# Reading the interface of a minibinder and a DUF1249 protein

The target was a bacterial DUF1249 domain-containing protein: MLLELESVRSGHTVTPSSFSGLMDLYEHNYLRLRKLVPDLSIADQMISSVPGHSDLYLSVKQRCKYTTMLSMTYRFEKSGHLLFEPDLHFKIYHDARLVEVQHLLKRHYGLIQKDQLMQHKWTLNRFLYKWLGFCLFQGHYFQPMKQYNNNINHFK

The starting design was a minibinder of 88 residues: DEFLDAILYFFANIDKSEKMSFKELLKEFKKFLEELKKQKELGNERRTALGRMGAFFIIEDMLYKIETQNISEEDKKEFEELVERFLQ

Co-folded model of the target and the binder:
């Protein structure tokens, strides 16, 4: 029973709100993302479906030479509109092997104080860490070649 | 919707949840599982999915505390029973 959770157990201790702790967090987010999406180069939009769980939608927002920005969310329909949640975007730094949260939309995130920037970055990137861990726990995995052609409608 | 907003806002302030005691997290986990059961019975797909996300975030914090702190066997047993409910 708890063995099913071992894939998401943290085997490391990270000092919160320190520079080295934050860099470790960025590295672990990169590793989790790579388990979910081994190859980002094939498609800009992908869907992962696991029986018993909501579908996971990956959208590449921007591709640059050394970075890629993307989102990975559920998609819901509410009152005729699409909602993509949790509502965050994150950036991959390919050469550095880091992932950093770019923003979480203000309606879901509290006040940002400039004199607490390191703590703010820690909080956002811990959210991403837990979110990616949950996606892995659910068994999500992106296979762009098969899922792209059958599952992409109104992917915005 | 107050339930979903509370879940998302709570987990946007993860520093606070990481500082909660294991017993406080047991209480919160039980609360989330009760609300999750209600949302699942009501057929609310969005609340169920986001509630499961929230419950899992609490589980991750509690597993970390089990690994790094001296948690009583009674509290570990209660946690395991709640995880069984989550996995159903």
């Amino acid at each position: 029973m708890l063995l099913e959770l071992e894939s998401v157990r943290s085997g490391h201790t990270v000092t919160p709100s320190s520079f080295s702790g934050l860099m470790d967090l960025y590295e672990h987010n990169y590793l989790r993302l790579r388990k979910l999406v081994p190859d980002l180069s094939i498609a800009d939009q992908m869907i992962s479906s696991v029986p018993g769980h909501s579908d996971l939608y990956l959208s590449v927002k921007q591709r640059c030479k050394y970075t890629t920005m993307l989102s990975m969310t559920y998609r819901f329909e509410k009152s005729g509109h699409l909602l993509f949640e949790p509502d965050l975007h994150f950036k991959i730094y390919h050469d550095a092997r880091l992932v950093e949260v770019q923003h979480l939309l203000k309606r879901h995130y509290g006040l940002i104080q400039k004199d607490q920037l390191m703590q703010h970055k820690w909080t956002l990137n811990r959210f991403l860490y837990k979110w990616l861990g949950f996606c892995l726990f659910q068994g999500h995995y992106f296979q762009p070649m098969k899922q792209y052609n059958n599952n992409i409608n109104h992917f915005k | 919707d107050e339930f979903l907003d509370a879940i998302l806002y709570f987990f946007a302030n993860i520093d606070k949840s990481e500082k909660m005691s294991f017993k406080e997290l047991l209480k919160e986990f039980k609360k989330f599982l009760e609300e999750l059961k209600k949302q699942k019975e009501l057929g609310n797909e969005r609340r169920t999915a986001l509630g499961r996300m929230g419950a899992f975030f609490i589980i991750e914090d509690m597993l970390y505390k089990i690994e790094t702190q001296n948690i009583s066997e009674e509290d570990k047993k209660e946690f395991e029973e709640l995880v069984e409910r989550f996995l159903q």

Every structure and binding outcome described here came from a predictive model, and none was measured.

## Helices 1 and 3 around target Arg126 and Lys130

The first candidate combined Arg52Leu and Asp61His in binder helix 3, and its predicted binding was much weaker than that of the starting design. Asp61 had formed salt bridges with target Arg126 and Lys130, whereas histidine, lacking the negative charge, found no steady partner. Binder position 52 only grazed the target before and after. The lost bridges were therefore the likelier cause, although neither mutation was tested alone.

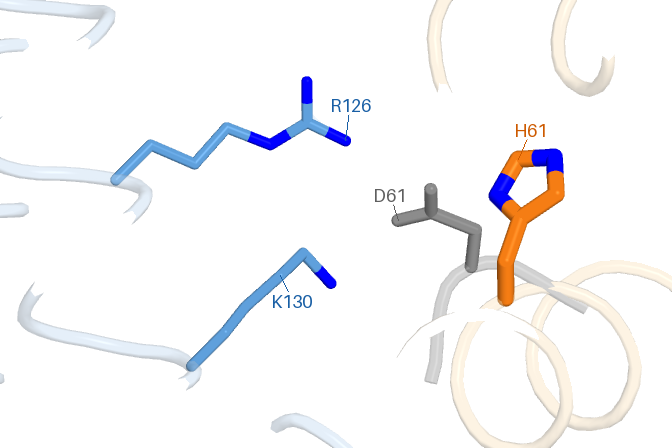
Binder mutation Asp61His, with the old side chain in gray, the new one in orange, and target Arg126 and Lys130 in blue. Here and below, any dashes link polar atoms that lie close in one sampled model; the text counts only contacts that most of the models share.

Ala12Phe and Glu18Tyr, both in helix 1, left predicted binding about the same. The larger Phe12 reached target Leu104, while position 18 exchanged a salt bridge with target Arg126 for packing against target Pro16. The gains may have offset the loss, or neither may have mattered much.

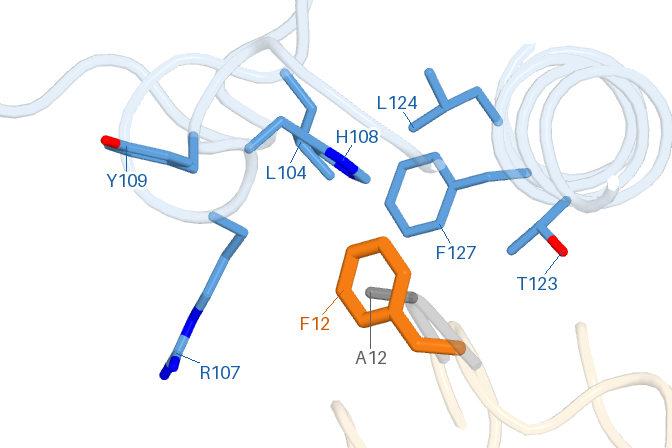
Ala12Phe near target Leu104, Tyr109, Leu124 and Phe127.

Pairing Ala12Leu with Ile14Val also made little difference to predicted binding. Leu12 settled against target Leu104 and Tyr109, but Val14, one carbon smaller than isoleucine, gave up the packing on target Phe127 and Lys130. Helix 1 seemed to have traded one hydrophobic contact for another, and the starting design remained the incumbent.

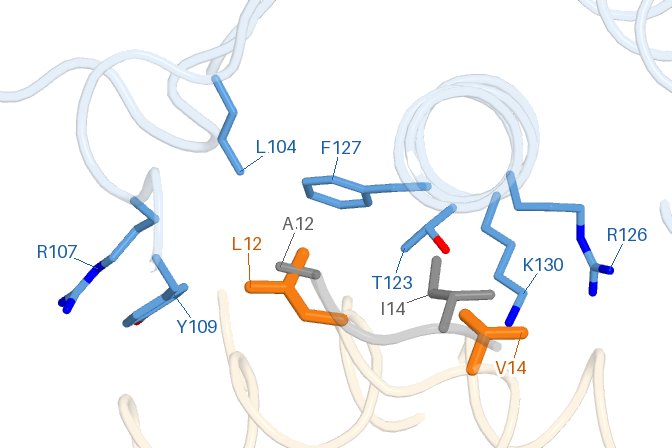
Ala12Leu and Ile14Val with target Leu104, Tyr109, Phe127 and Lys130.

## Helix 3, from target Arg32 to Glu85

With Leu50Ile, Glu60Leu and Glu80Pro, predicted binding was far weaker. In the incumbent, Leu50 had rested on target Phe76 and Glu85, Glu60 had paired with target Arg32, and Glu80 had touched target Leu2. The candidate could not be placed reliably on the target, so its contacts offered no explanation. Proline might have disrupted helix 4, but either mutation in helix 3 could also have been responsible.

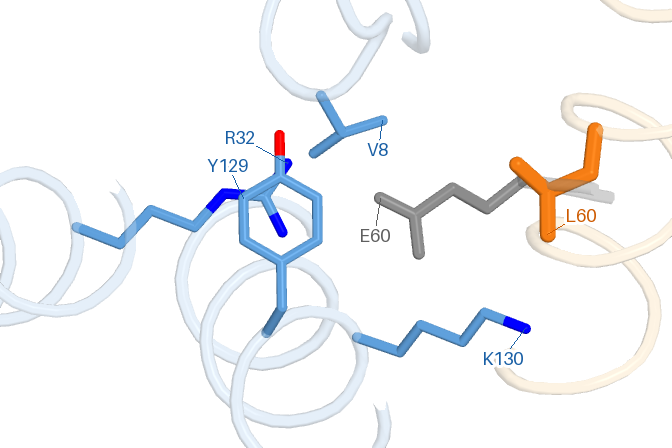
Glu60Leu, overlaid on the incumbent's pose, beside target Val8, Arg32, Tyr129 and Lys130.

The next candidate carried Glu18Thr, Arg46Val and Phe57Leu, and it too was predicted to bind much more weakly. It removed the charges that had paired Glu18 with target Arg126 and Arg46 with target Glu85, along with the Phe57 ring that lay against target Phe127, Lys130 and Trp131. No trustworthy pose emerged. Since position 18 had already tolerated losing its charge, positions 46 and 57 were the more plausible sources of trouble.

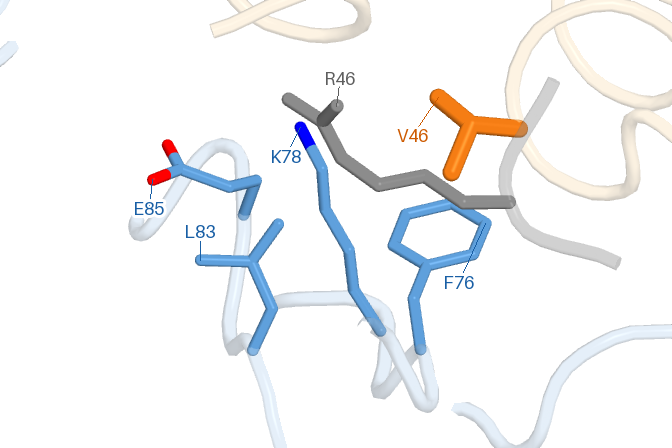
Arg46Val with target Phe76, Lys78, Leu83 and Glu85.

## The N-terminal loop and the face of helix 3

Leu4Ser together with Arg52Gln made predicted binding stronger. Leu4, in the binder's N-terminal loop, had lacked a steady contact, whereas the serine hydrogen-bonded to target Glu85, a natural partner for a hydroxyl group. Gln52 lay against target Phe134, which arginine had only brushed. Binder Phe3 also gained contacts with target Leu88, His103 and Leu105, while binder Leu50 loosened from target Phe76 and Glu85. Anchoring the loop may have helped, but the credit could not be divided. Both mutations were carried forward in the new incumbent.

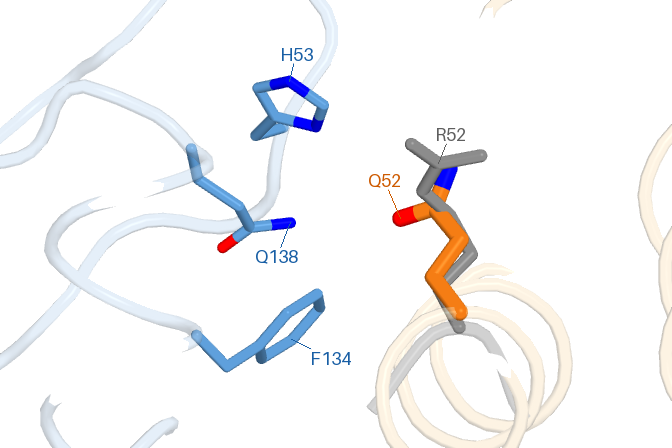
Arg52Gln beside target His53, Phe134 and Gln138.

On this background, Phe3Tyr and Tyr64Glu produced no clear change in predicted binding. Tyr3 kept the loop against target Leu88 and Leu105, though no longer against His103. In helix 3, Glu64 added a hydrogen bond to target Thr13 and a salt bridge to target Arg126. These attractive-looking contacts brought no net gain, and the incumbent stayed.

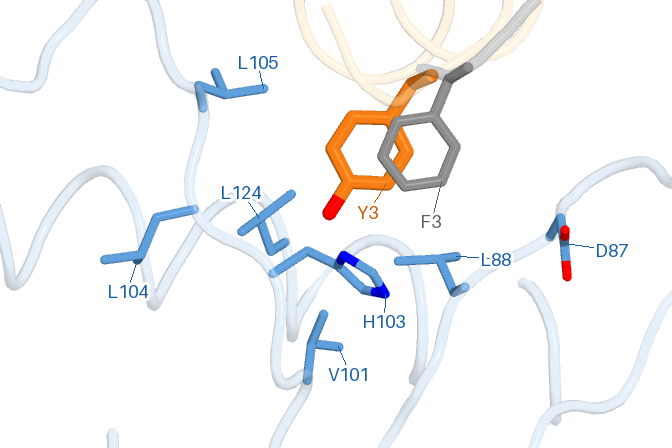
Phe3Tyr among target Leu88, His103 and Leu105.

## Helix 1 and the start of helix 3

Leu8Asn, Ile14Leu and Glu45Lys weakened predicted binding. Leu14 kept the same partners as isoleucine, but the polar Asn8 lost contact with target His108. Reversing the charge at position 45 removed a hydrogen bond to target Ser54 and most of the packing on target Phe76. Binder Phe3 also left its patch. The contacts thus pointed to positions 8 and 45, without distinguishing between them.

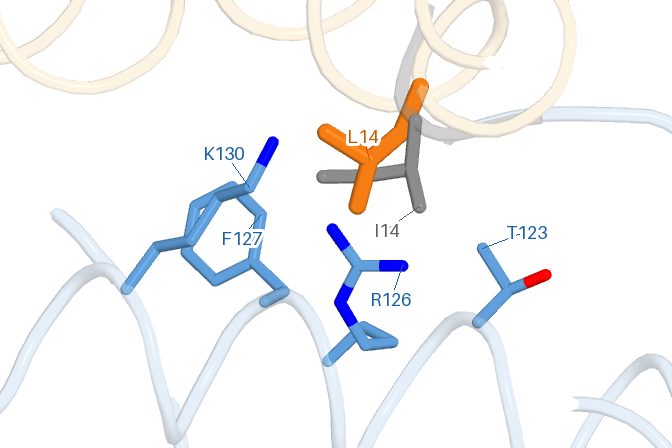
Ile14Leu facing target Thr123, Arg126, Phe127 and Lys130.

A candidate with Ile7Leu and Asp15Lys likewise had weaker predicted binding. Asp15 had hydrogen-bonded to target Gln119 and Thr123, and lysine, whose side chain cannot accept hydrogen bonds, held neither. Leu7 slipped from target Glu85 and Pro86, and binder Ser4 lost its hydrogen bond to target Glu85.

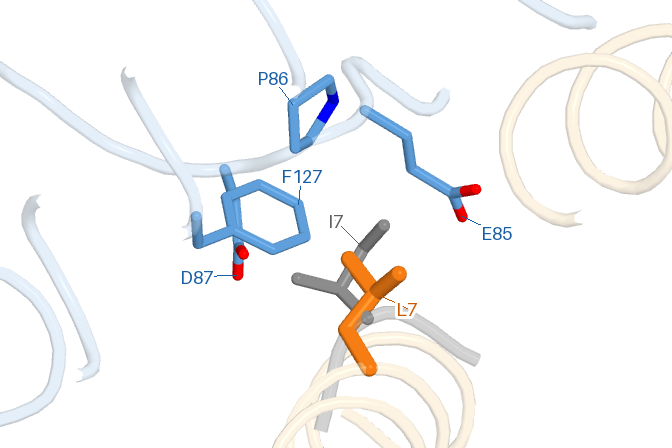
Ile7Leu near target Glu85, Pro86, Asp87 and Phe127.

When Ile7Leu was paired with Ala49Thr instead, predicted binding matched the incumbent's. This time Leu7 lay against target Pro86 and Phe127. Thr49 preserved alanine's contacts with target Tyr74 and Phe76 and added a hydrogen bond to target Ser54. The comparison cast suspicion on Asp15Lys in the previous candidate, although Thr49 might have masked a cost of Leu7. Neither mutation was retained here.

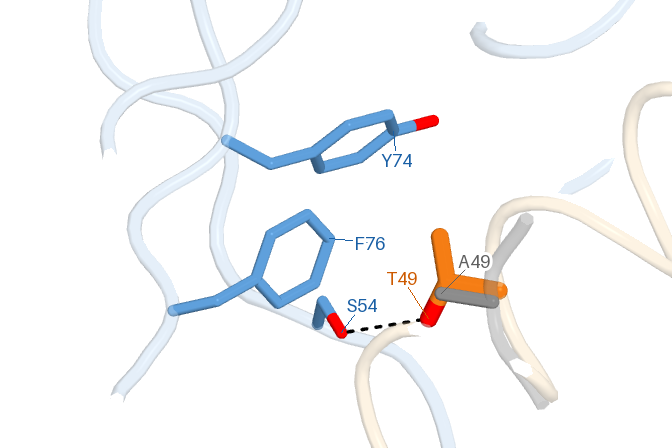
Ala49Thr with target Ser54, Tyr74 and Phe76.

Ile14Gln, joined by Glu80Val and Glu84Arg in helix 4, gave weaker predicted binding. Ile14 had fitted against target Thr123, Arg126, Phe127 and Lys130, whereas glutamine made no lasting contact. That site probably preferred a nonpolar residue, since even arginine and lysine offer hydrocarbon stems for packing. Val80 gained target Met1 and Leu2, but Arg84 lost target Met1 and the binder's N-terminal contacts rearranged, so position 14 was not the only suspect.

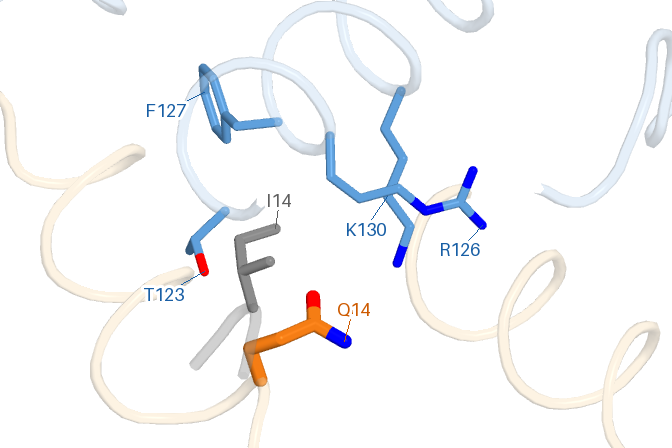
Ile14Gln beside target Thr123, Arg126, Phe127 and Lys130.

## The charged contacts and the aromatic patch

Predicted binding held steady with Asp1Ser, Asp15Glu and Glu60Ala. Binder position 1 had scarcely been involved, and Glu15 remained an acceptor for target Thr123, although the bond to target Gln119 was gone. Ala60 gave up the salt bridge with target Arg32, which suggested that this bridge was dispensable, at least in this combination. The incumbent was kept.

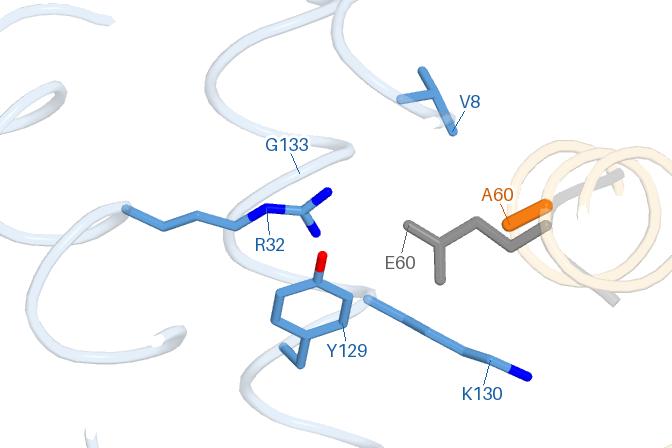
Glu60Ala near target Val8, Arg32, Lys130 and Gly133.

Glu18Lys, Phe56His and the reversion Gln52Arg led to weaker predicted binding. Lys18 put a positive charge where glutamate had engaged target Trp122 and Arg126, and it held neither. Arg52 only skimmed target Phe134. The smaller, more polar His56 still met target Val8, Phe134 and Phe137, but lost target Gly133. The whole binder also shifted and shed contacts at Phe3 and Ser4, making any single cause hard to identify.

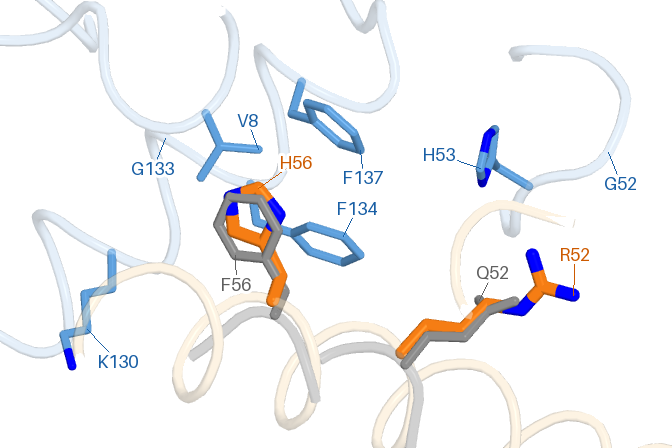
Phe56His and Gln52Arg with target Val8, His53, Phe134 and Phe137.

The combination of Phe56Tyr, Asp61Asn and Glu84Ile was also predicted to bind more weakly. Tyr56 retained the ring's packing and added a hydrogen bond to the backbone of target Gly133, while Ile84 stayed on target Met1. Asn61, similar in shape to aspartate but neutral, lost the salt bridge with target Lys130, and the binder's N-terminal loop loosened. Together with the earlier Asp61His candidate, this suggested that the negative charge at position 61 mattered.

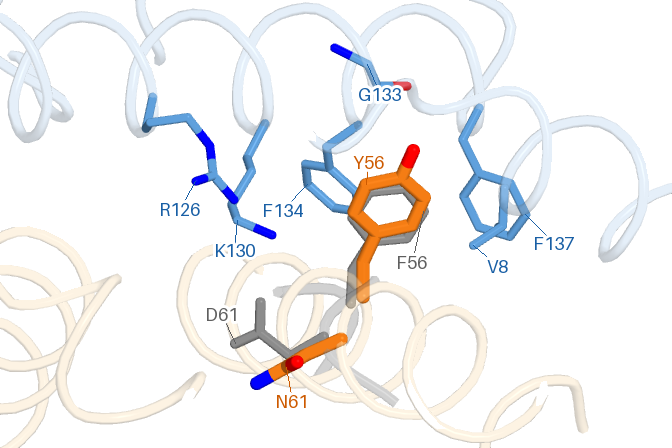
Phe56Tyr and Asp61Asn with target Arg126, Lys130, Gly133, Phe134 and Phe137.

Leu8Phe, Leu50Val and Glu60Val made predicted binding much weaker. Leu8 had leaned on target His108, Leu50 had brushed target Glu85, and Glu60 had paired with target Arg32, but the new pose was too uncertain to interpret. Because Ala60 had been tolerated, loss of the salt bridge alone was a poor explanation. This candidate and the earlier one containing Glu60Leu shared both a branched hydrophobic residue at 60 and a beta-branched residue at 50, where it would favor a helix less than leucine. Either feature might have been costly.

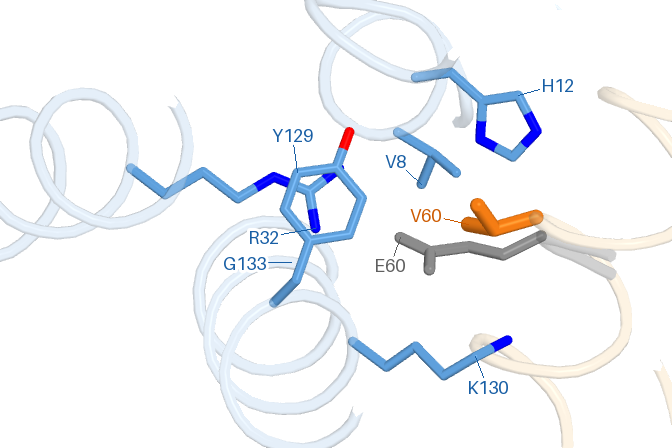
Glu60Val, overlaid on the incumbent's pose, near target Val8, His12, Arg32 and Lys130.

## The edges of the interface

After Ile7Lys and Glu18Tyr, predicted binding was essentially unchanged. Lys7 lost the packing on target Glu85 and Pro86, and Tyr18 abandoned target Trp122 and Arg126 for a glancing contact with target Thr15. The binder shifted, releasing Phe3 but bringing its Tyr9, Ala12 and Leu50 to target Glu85, Phe127 and Tyr74, respectively. This alternative fit may have compensated for the losses, but it did not displace the incumbent.

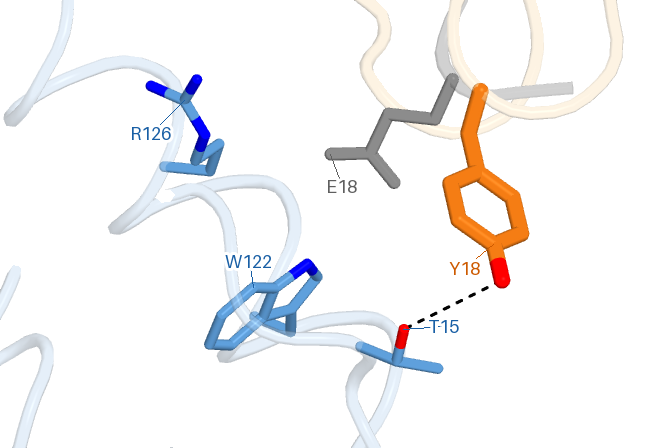
Glu18Tyr with target Thr15, Trp122 and Arg126.

Ala49Thr, Leu63Ile and Tyr64Glu, all in helix 3, gave stronger predicted binding. Thr49 again hydrogen-bonded to target Ser54 while staying against target Tyr74 and Phe76. Glu64 replaced a marginal contact with a salt bridge to target Arg126, and Ile63, like the leucine before it, hardly reached the target. Binder Glu18 and Thr68 gained packing on target Trp122 and Thr13, respectively, although some contacts elsewhere faded. Thr49 and Glu64 had each appeared before without a net gain, so the benefit could be assigned only to the combination. All three mutations were kept.

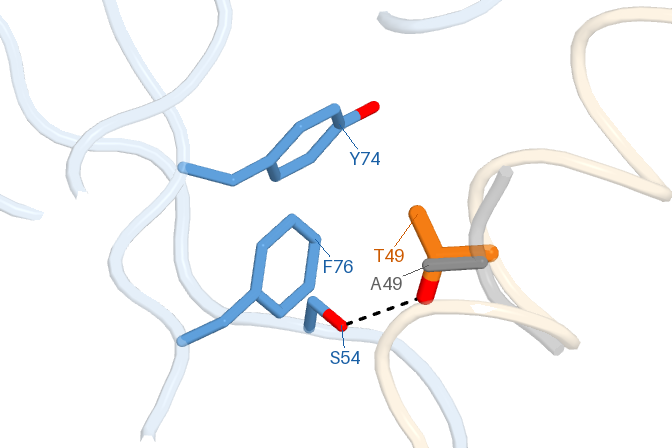
Ala49Thr beside target Ser54, Tyr74 and Phe76.

## The interface as a whole

The best design carried Leu4Ser, Ala49Thr, Arg52Gln, Leu63Ile and Tyr64Glu, and its predicted binding was much stronger than at the start, with a confidently modelled interface.

Its sequence was: DEFSDAILYFFANIDKSEKMSFKELLKEFKKFLEELKKQKELGNERRTTLGQMGAFFIIEDMIEKIETQNISEEDKKEFEELVERFLQ

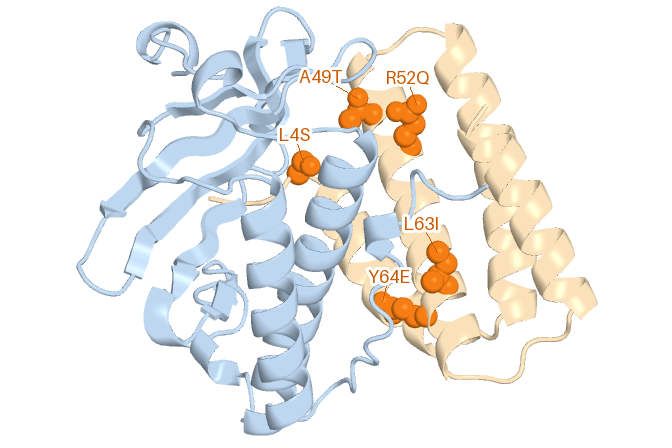
The whole final complex, with the target in pale blue, the binder in pale orange, and side chains that differ from the start as orange spheres.

The predictions favored a binder with a hydrophobic center covering the target helix that carries Phe127, Trp131, Phe134 and Phe137. Binder Phe10, Phe11 and Ile14 supplied this from helix 1, Met53, Phe56 and Phe57 from helix 3, and Phe86 and Leu87 from helix 4, with Gln52 alongside. Several of these were never mutated, so their importance rested on modelled contacts alone.

Around that center, the predictions favored acidic side chains facing target Arg126 and Lys130. The case was strongest for binder Asp61, while Glu64 joined it in the best design and Glu18 was replaceable by tyrosine. Hydrogen-bonding residues suited the edges: binder Ser4 for target Glu85, an acid at binder position 15 for target Thr123, and binder Glu45 and Thr49 for target Ser54. Binder Arg46 complemented target Glu85, and an aromatic ring at binder position 3 covered target Leu88.

The predictions disfavored candidates that neutralized binder position 61, placed lysine at 15, 18 or 45, put glutamine at 14 or histidine at 56, or shortened Arg46 and Phe57 together. Combining a beta-branched residue at 50 with leucine or valine at 60 fared especially poorly. All these mutations came in groups, so each warning was an inference from combined effects.